Mutating a minibinder against an M67 family metallopeptidase

The starting design was an 88-residue minibinder that laid two helices against its target, an M67 family metallopeptidase from an Anaerolineales bacterium. All structures and binding outcomes here were predicted by computation, and none was measured.

Target sequence: MFDFNDLMGPRPTMLQLTATQLAALLSHLRDVLPEEGCGLLAGQNGVVRQVIPVENELHSETRFAMAGSPMVSALVDILKAGWQLSAIYHSHPAGPARLSPTDLAQLSYPDTLQLVVSLAQPDTPDLRAYWVEDGEIEAIPIQIV

Starting binder: MRIRMRVSNDDISLEATLEEDEDGEKTLTVEVEAAEPTEESERLRSSADAIARLFNRNKSVPDIRALVTALAEKYGIDADVTVEEEVD

The predicted pose of the binder on its target:
């Protein structure tokens, strides 16, 4: 029996991106500076298949909220491809790659891996992945292949 | 408060309802009804359910028009759109 209703998969133990996917993600986040950028990572079992930029409707340097119509369209595409939402990503143009108090207070997507990218040093960006469950934060390894 | 949006054709209907309770908590429901269930109508139902669950866990629920329009477009439902708003 095929499970048609599986947008959110189990907690991954690793987030894996190819070098090409990483480059696409960073290109997007750099292009929207000095605003926070955001988007979705589609895939399965922590293995990313597609980087999907989504407009930050707040157009803010310190906060993000994904624009509703593009986000919904992307989620449907993920489901039709038979993939899952592997992570939500966003950038900190001037801050560290950590979930800020604002990020934690406004965590909108529980049970989804959070990829935070610091562009405080744009030529040497810092990437960290976190799983947040029941108020607990766990760092998840990232592998670039 | 309740806002409802419905799109339908002869074979299938899709209806999203956004309700806000007295505490300000919002609940999104999406219902799919098919005259005769098919694999495609069940995929639509499953997609609608998955997305609604994601957004019900979200502190910022998106415009239900974006949801209904995206689902209708992706599954080929010709849109006769009905929007109702109720204030309690």
């Amino acid at each position: 029996m095929f499970d048609f209703n599986d947008l959110m998969g189990p907690r991954p133990t690793m987030l894996q991106l190819t070098a090409t996917q990483l480059a696409a993600l960073l290109s997007h986040l750099r292009d929207v500076l000095p605003e926070e950028g955001c988007g979705l990572l589609a895939g399965q079992n922590g293995v990313v298949r597609q980087v999907i930029p989504v407009e930050n409707e707040l157009h803010s340097e310190t906060r993000f909220a994904m624009a509703g119509s593009p986000m919904v369209s992307a989620l449907v595409d993920i489901l039709k491809a038979g993939w899952q939402l592997s992570a939500i990503y966003h950038s900190h143009p001037a801050g560290p790659a950590r979930l800020s108090p604002t990020d934690l207070a406004q965590l909108s997507y529980p049970d989804t891996l959070q990829l935070v990218v610091s562009l405080a040093q744009p030529d040497t960006p810092d990437l960290r992945a976190y799983w947040v469950e029941d108020g607990e934060i766990e760092a998840i390894p990232i592998q670039i292949v | 408060m309740r806002i409802r949006m419905r799109v339908s054709n002869d074979d299938i209907s899709l209806e999203a309802t956004l309700e806000e309770d007295e505490d300000g908590e919002k609940t999104l429901t999406v219902e799919v009804e098919a005259a005769e269930p098919t694999e495609e109508s069940e995929r639509l139902r499953s997609s609608a359910d998955a997305i609604a669950r994601l957004f019900n866990r979200n502190k910022s629920v998106p415009d239900i028009r974006a949801l209904v329009t995206a689902l209708a477009e992706k599954y080929g439902i010709d849109a006769d759109v009905t929007v109702e708003e109720e204030v309690d």

The binder's first helix set Ile51, Leu54 and Phe55 against a hydrophobic patch that included the target's Val72, Leu75 and Leu79, and reached the target loops around Asn5 and Tyr109. Its second helix lay along the target's helix from Ser69 to Lys80. Each mutant was compared with the baseline, the best design up to that point.

The first mutant had phenylalanine in place of Arg57, which had packed against the target's Pro110 and formed a salt bridge with Asp111. It underperformed in silico. The binder adopted a different pose, with the ring only grazing the target's Gln106, which suggests that phenylalanine suited this acidic spot poorly.

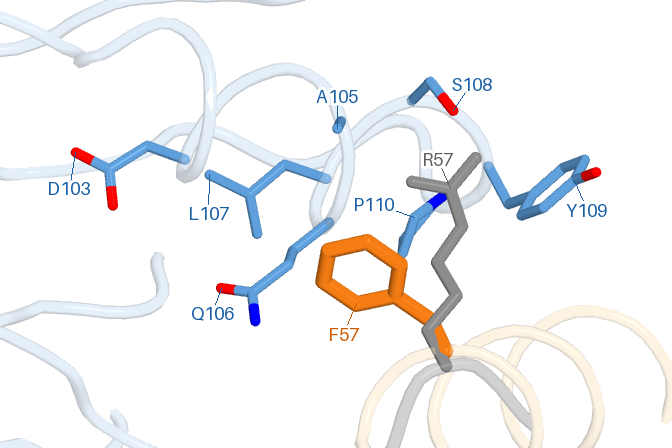
Phenylalanine (new side chain, orange) in place of Arg57 (old side chain, gray) near target Gln106, Tyr109 and Pro110 (blue), with the old binder laid onto the new pose. The close-ups each come from a single predicted structure, whose polar contacts are dashed; only those that persist from model to model count as bonds in the text.

Next came alanine in place of Tyr75, a second-helix residue that brushed the target's Val76 and Lys80. The mutation was predicted to weaken binding. Alanine made no lasting contact, the pose shifted, and the bridge from binder Arg57 to target Asp111 disappeared. The ring may have helped to seat the helix.

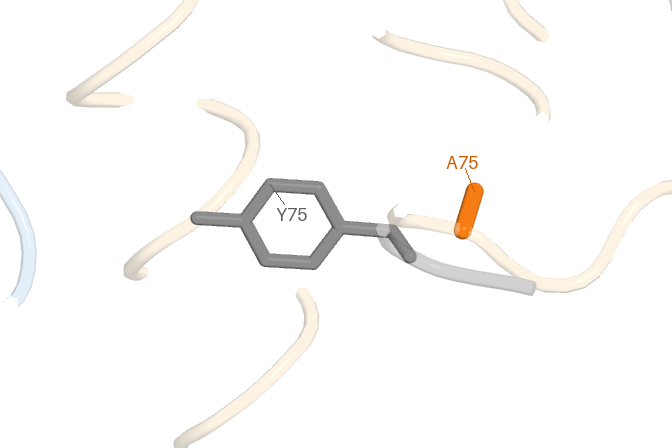
Alanine in place of Tyr75, with the old binder laid onto the new pose and no target residue close enough to draw.

Aspartate was then put in place of Arg43, which sat in the first helix and barely reached the target's Phe2. This mutant outperformed the starting design in silico and became the baseline. Asp43 formed a salt bridge with the target's Lys80, so the charge reversal probably supplied a partner where arginine had offered a like charge.

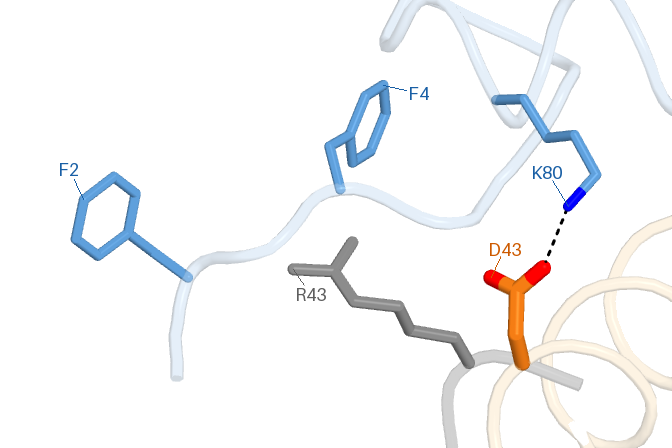
Aspartate in place of Arg43, with target Phe2, Phe4 and Lys80.

Three mutations followed together: leucine in place of Pro62, valine in place of Leu67 and aspartate in place of Leu71. The loop proline had grazed the target's Met71, and both leucines met its Val72, Leu71 only lightly. Predicted binding weakened sharply. No reliable pose emerged to explain why, although a charge beside hydrophobic surface is usually costly.

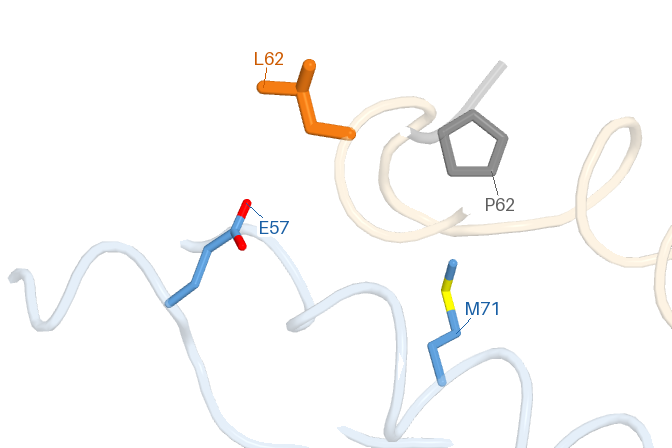
Leucine in place of Pro62 near target Glu57 and Met71, with the mutant laid onto the earlier pose.

Another mutant carried glutamate in place of both Phe55 and Pro62, with phenylalanine in place of Arg57. Phe55 had covered the target's Met71, Val72, Leu75 and Tyr109, while Pro62 skimmed Met71 and Arg57 paired with Asp111. It underperformed badly in silico. Neither glutamate held a contact, and the pose shifted, bringing Phe57 onto the target's Met71 and Val72. Losing the central ring was a plausible cause, though not an isolated one.

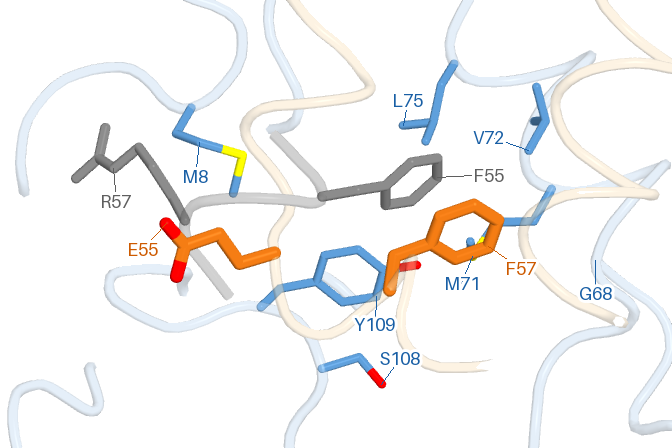
Glutamate in place of Phe55 and phenylalanine in place of Arg57, with target Met71, Val72, Leu75 and Tyr109.

Glutamate in place of Asn58, glutamine in place of Ala66 and proline in place of Leu67 altered residues that had touched, respectively, the target's Tyr109, its Gly68 and Ser69, and its Val72. The combination was predicted to weaken binding greatly. Glu58 kept its partner, but Gln66 met only Gly68 and Pro67 scarcely reached Val72. Proline, lacking a backbone hydrogen-bond donor, may also have strained the second helix.

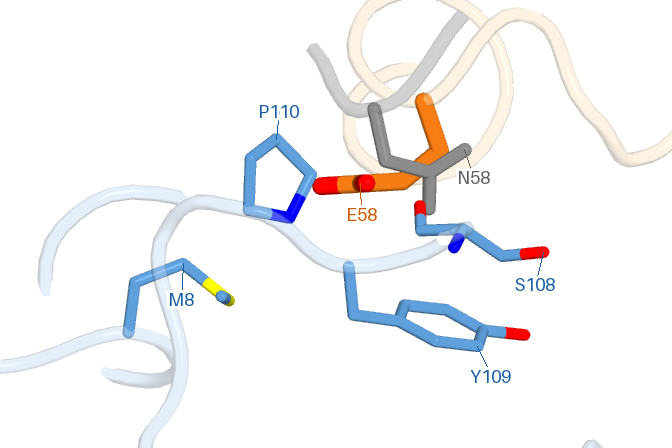
Glutamate in place of Asn58, with target Ser108, Tyr109 and Pro110.

Threonine was tried in place of Lys74, which had hydrogen-bonded to the target's Ser73, leaned on Val76 and paired with Asp77. In silico, the mutant underperformed. Threonine retained only the Val76 contact, and binder Asp43 lost its bridge as well. A short, neutral side chain apparently could not do the work of a long, positive one.

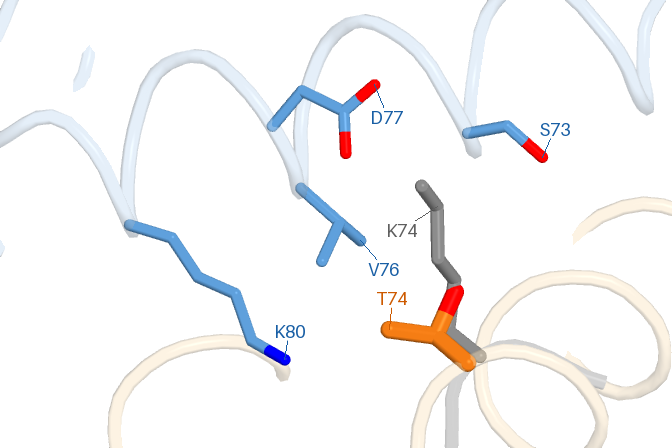
Threonine in place of Lys74, with target Ser73, Val76, Asp77 and Lys80.

The next mutant combined valine in place of Leu54, tyrosine in place of Leu67 and leucine in place of Ala70. Leu54 had nestled among the target's Leu7, Met8, Leu75, Leu85 and Tyr109; the other two lay on Val72, with Ala70 also on Ser69. Binding was predicted to be much weaker. Val54 picked up the target's Phe4 but lost Leu75 and Leu85, while the enlarged residues stayed on Val72. An underfilled pocket or crowded helices could have been responsible.

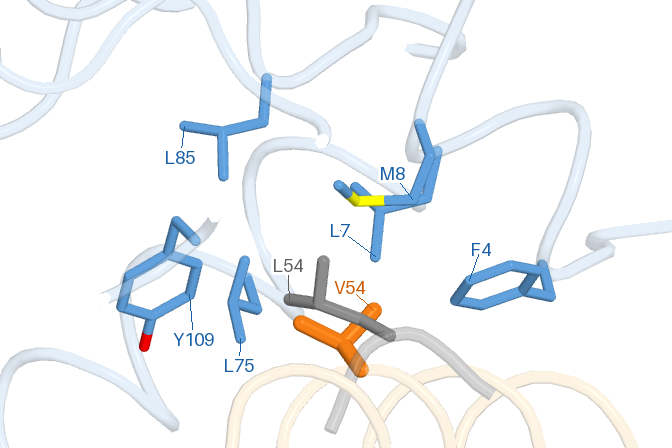
Valine in place of Leu54, with target Leu7, Met8, Leu75 and Leu85.

Leucine in place of Ala50 enlarged a first-helix residue resting on the target's Leu79. The mutant underperformed in silico. Leu50 added contacts with the target's Phe2, Asp3 and Phe4, but binder Ile51 left Leu79 and the Asp43 bridge broke. The extra bulk seemingly displaced more useful interactions.

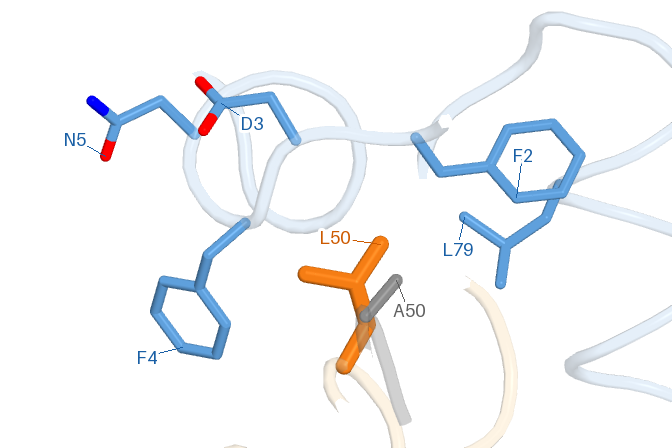
Leucine in place of Ala50, with target Phe2, Asp3, Phe4 and Leu79.

Valine in place of Leu54 returned, now with tryptophan in place of Arg57 and tyrosine in place of Asn58. These residues had occupied the hydrophobic pocket and met the target's Asp111 and Tyr109. The prediction was for a steep weakening of binding. In a shifted pose, tryptophan spread over the target's Tyr109 to Thr112, but Val54 touched only Phe4 and Leu75, and Tyr58 moved to Ile88. The new loop contacts apparently could not offset the disturbed seating.

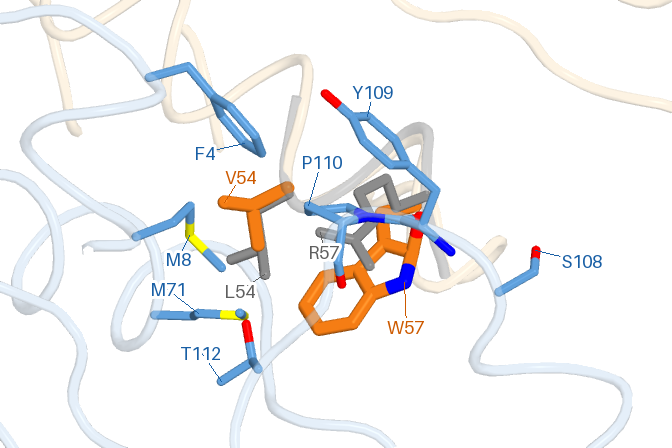
Tryptophan in place of Arg57 and valine in place of Leu54 near target Phe4, Met8 and Tyr109, with the old binder laid onto the new pose.

Serine went in place of Ala66, which faced the target's Gly68 and Ser69. Predicted binding was essentially unchanged, and the baseline stood. Serine kept both contacts, probably because it was nearly as small.

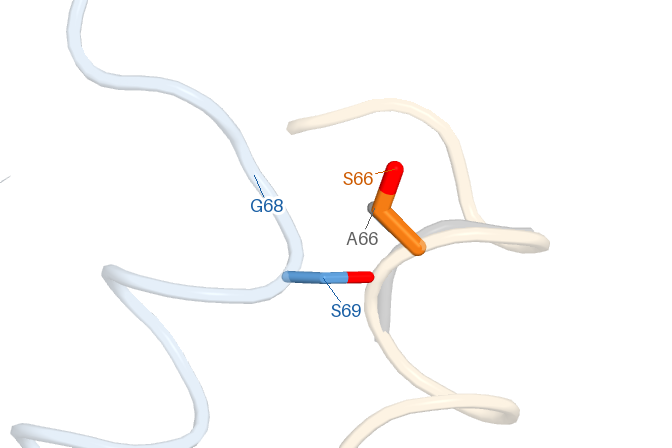
Serine in place of Ala66, with target Gly68 and Ser69.

Histidine in place of Arg57 again altered the partner of the target's Asp111. This mutant performed about as well as the baseline in silico and was not adopted. Histidine touched the target's Met8 and Asp111 without a salt bridge, suggesting that a polar side chain could suffice where phenylalanine had not.

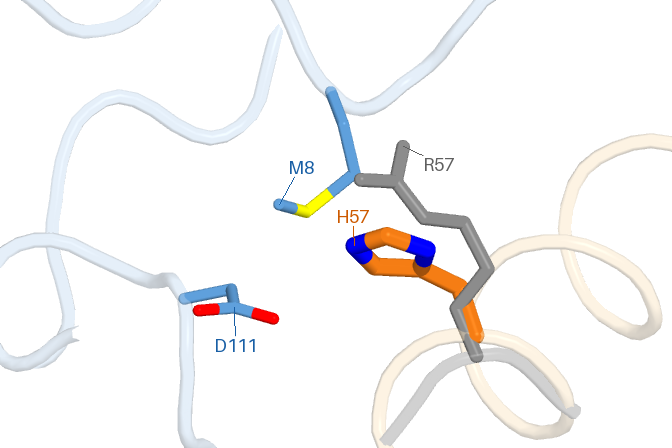
Histidine in place of Arg57, with target Met8 and Asp111.

Aspartate in place of both Asn58 and Tyr75 was combined with leucine in place of Ala70. Asn58 had touched the target's Tyr109, Tyr75 its Lys80, and Ala70 its Ser69 and Val72. The mutant underperformed severely in silico. No dependable pose was found, so contacts could not explain the loss.

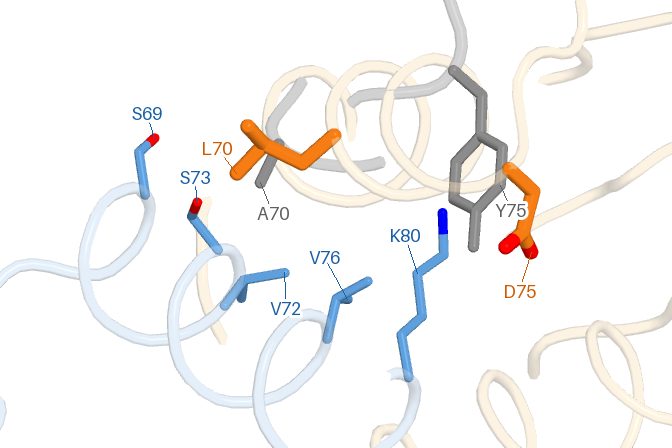
Leucine in place of Ala70 and aspartate in place of Tyr75, with target Ser69, Val72 and Lys80.

Asparagine was put in place of Thr69, a second-helix residue with no persistent target contact. Predicted binding hardly moved, and the baseline remained. Asparagine likewise stayed clear of the interface.

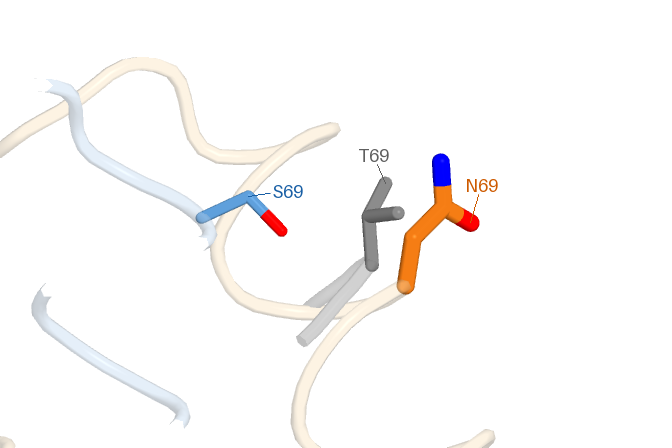
Asparagine in place of Thr69, with target Ser69.

Alanine in place of Asn58 trimmed a first-helix residue lying against the target's Tyr109. This was predicted to strengthen binding, and the mutant became the baseline. Ala58 packed against both Ser108 and Tyr109, and binder Lys59 gained a backbone-to-backbone hydrogen bond with Ser108. The smaller side chain probably let the target loop come closer.

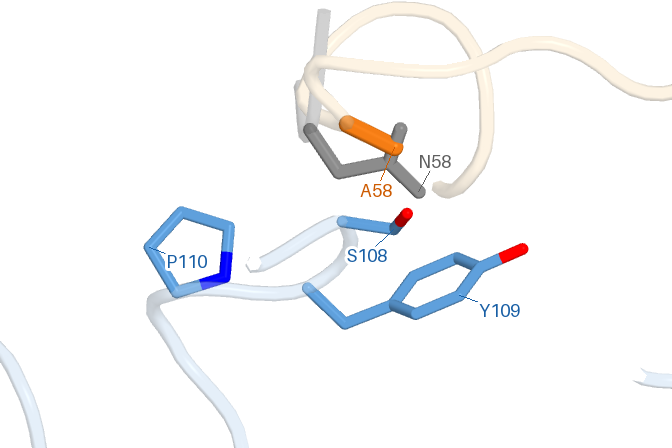
Alanine in place of Asn58, with target Ser108, Tyr109 and Pro110.

Valine in place of Met5, glycine in place of Lys59 and phenylalanine in place of Leu67 came next. Met5 sat in a strand without target contact, Lys59 made that backbone bond, and Leu67 rested on the target's Val72. The mutant outperformed the baseline in silico and replaced it. Neither Val5 nor Gly59 held a contact, while Phe67 stayed on Val72. The ring may have filled that space better, but the contacts did not single out a cause.

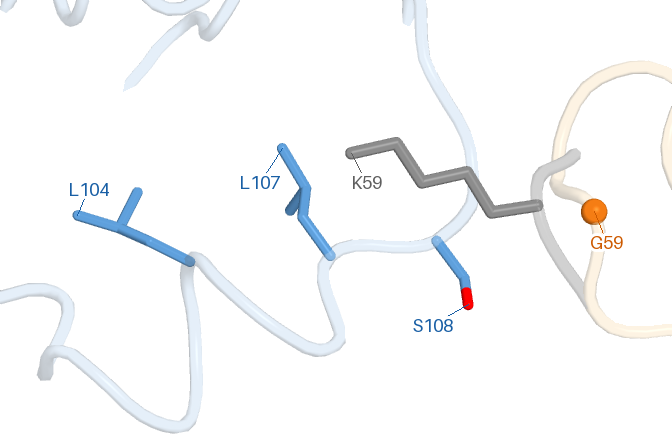
Glycine in place of Lys59, with target Leu104, Leu107 and Ser108.

Serine in place of both Ala50 and Leu54, with tyrosine in place of Phe67, added hydroxyl groups at the target's Leu79, its hydrophobic pocket and its Val72. These mutations were predicted to weaken binding. Ser50 hydrogen-bonded to the backbone of the target's Asn5 and Tyr67 kept Val72, but Ser54 retained only Leu7 and Met8. The partly emptied pocket was a likely contributor.

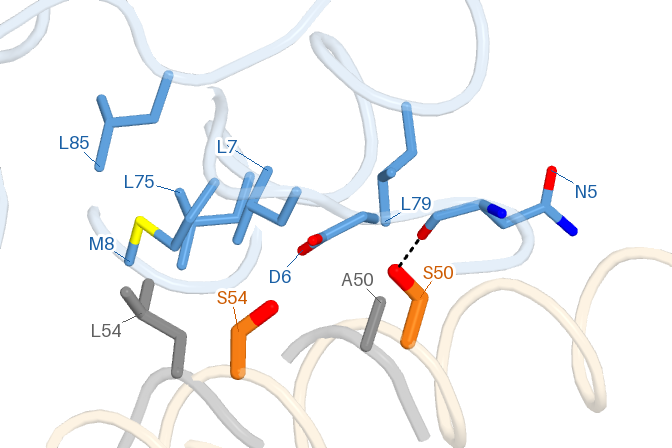
Serine in place of both Leu54 and Ala50, with target Asn5, Leu7, Met8, Leu75 and Leu79.

The best design therefore carried Val5, Asp43, Ala58, Gly59 and Phe67. It far outperformed the starting design in silico, with a confidently predicted interface.

Final binder: MRIRVRVSNDDISLEATLEEDEDGEKTLTVEVEAAEPTEESEDLRSSADAIARLFNRAGSVPDIRAFVTALAEKYGIDADVTVEEEVD

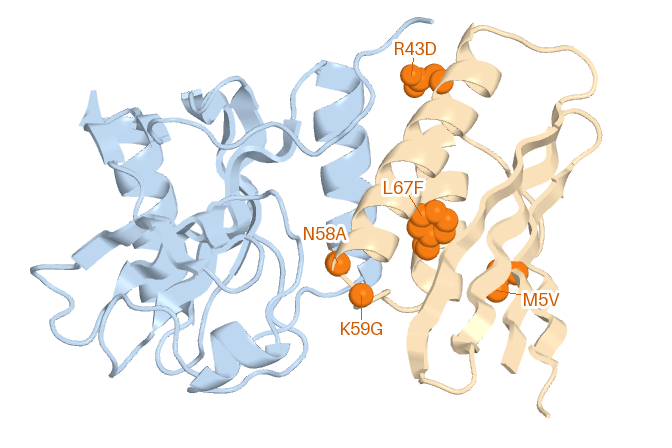
The final complex, with the target in pale blue, the binder in pale orange and side chains differing from the start as orange spheres.

Overall, the predictions favored a hydrophobic center, with binder Ile51, Leu54, Phe55 and Phe67 covering the target's helix from Met71 to Leu79 and the pocket beside it. Shortened or charged residues there accompanied losses, though always alongside other mutations. Small side chains suited the close approaches at binder positions 50, 58 and 66, and probably 70.

At the rim, the predictions favored binder Asp43 opposite target Lys80, Lys74 opposite Asp77, arginine or histidine at position 57 opposite Asp111, and Tyr75 over Val76 and Lys80. Binder Arg53 also held the backbone of the target's Asn5. They argued against phenylalanine at position 57, against trimming Lys74 or Tyr75, and against bulk that gained new contacts by displacing established ones.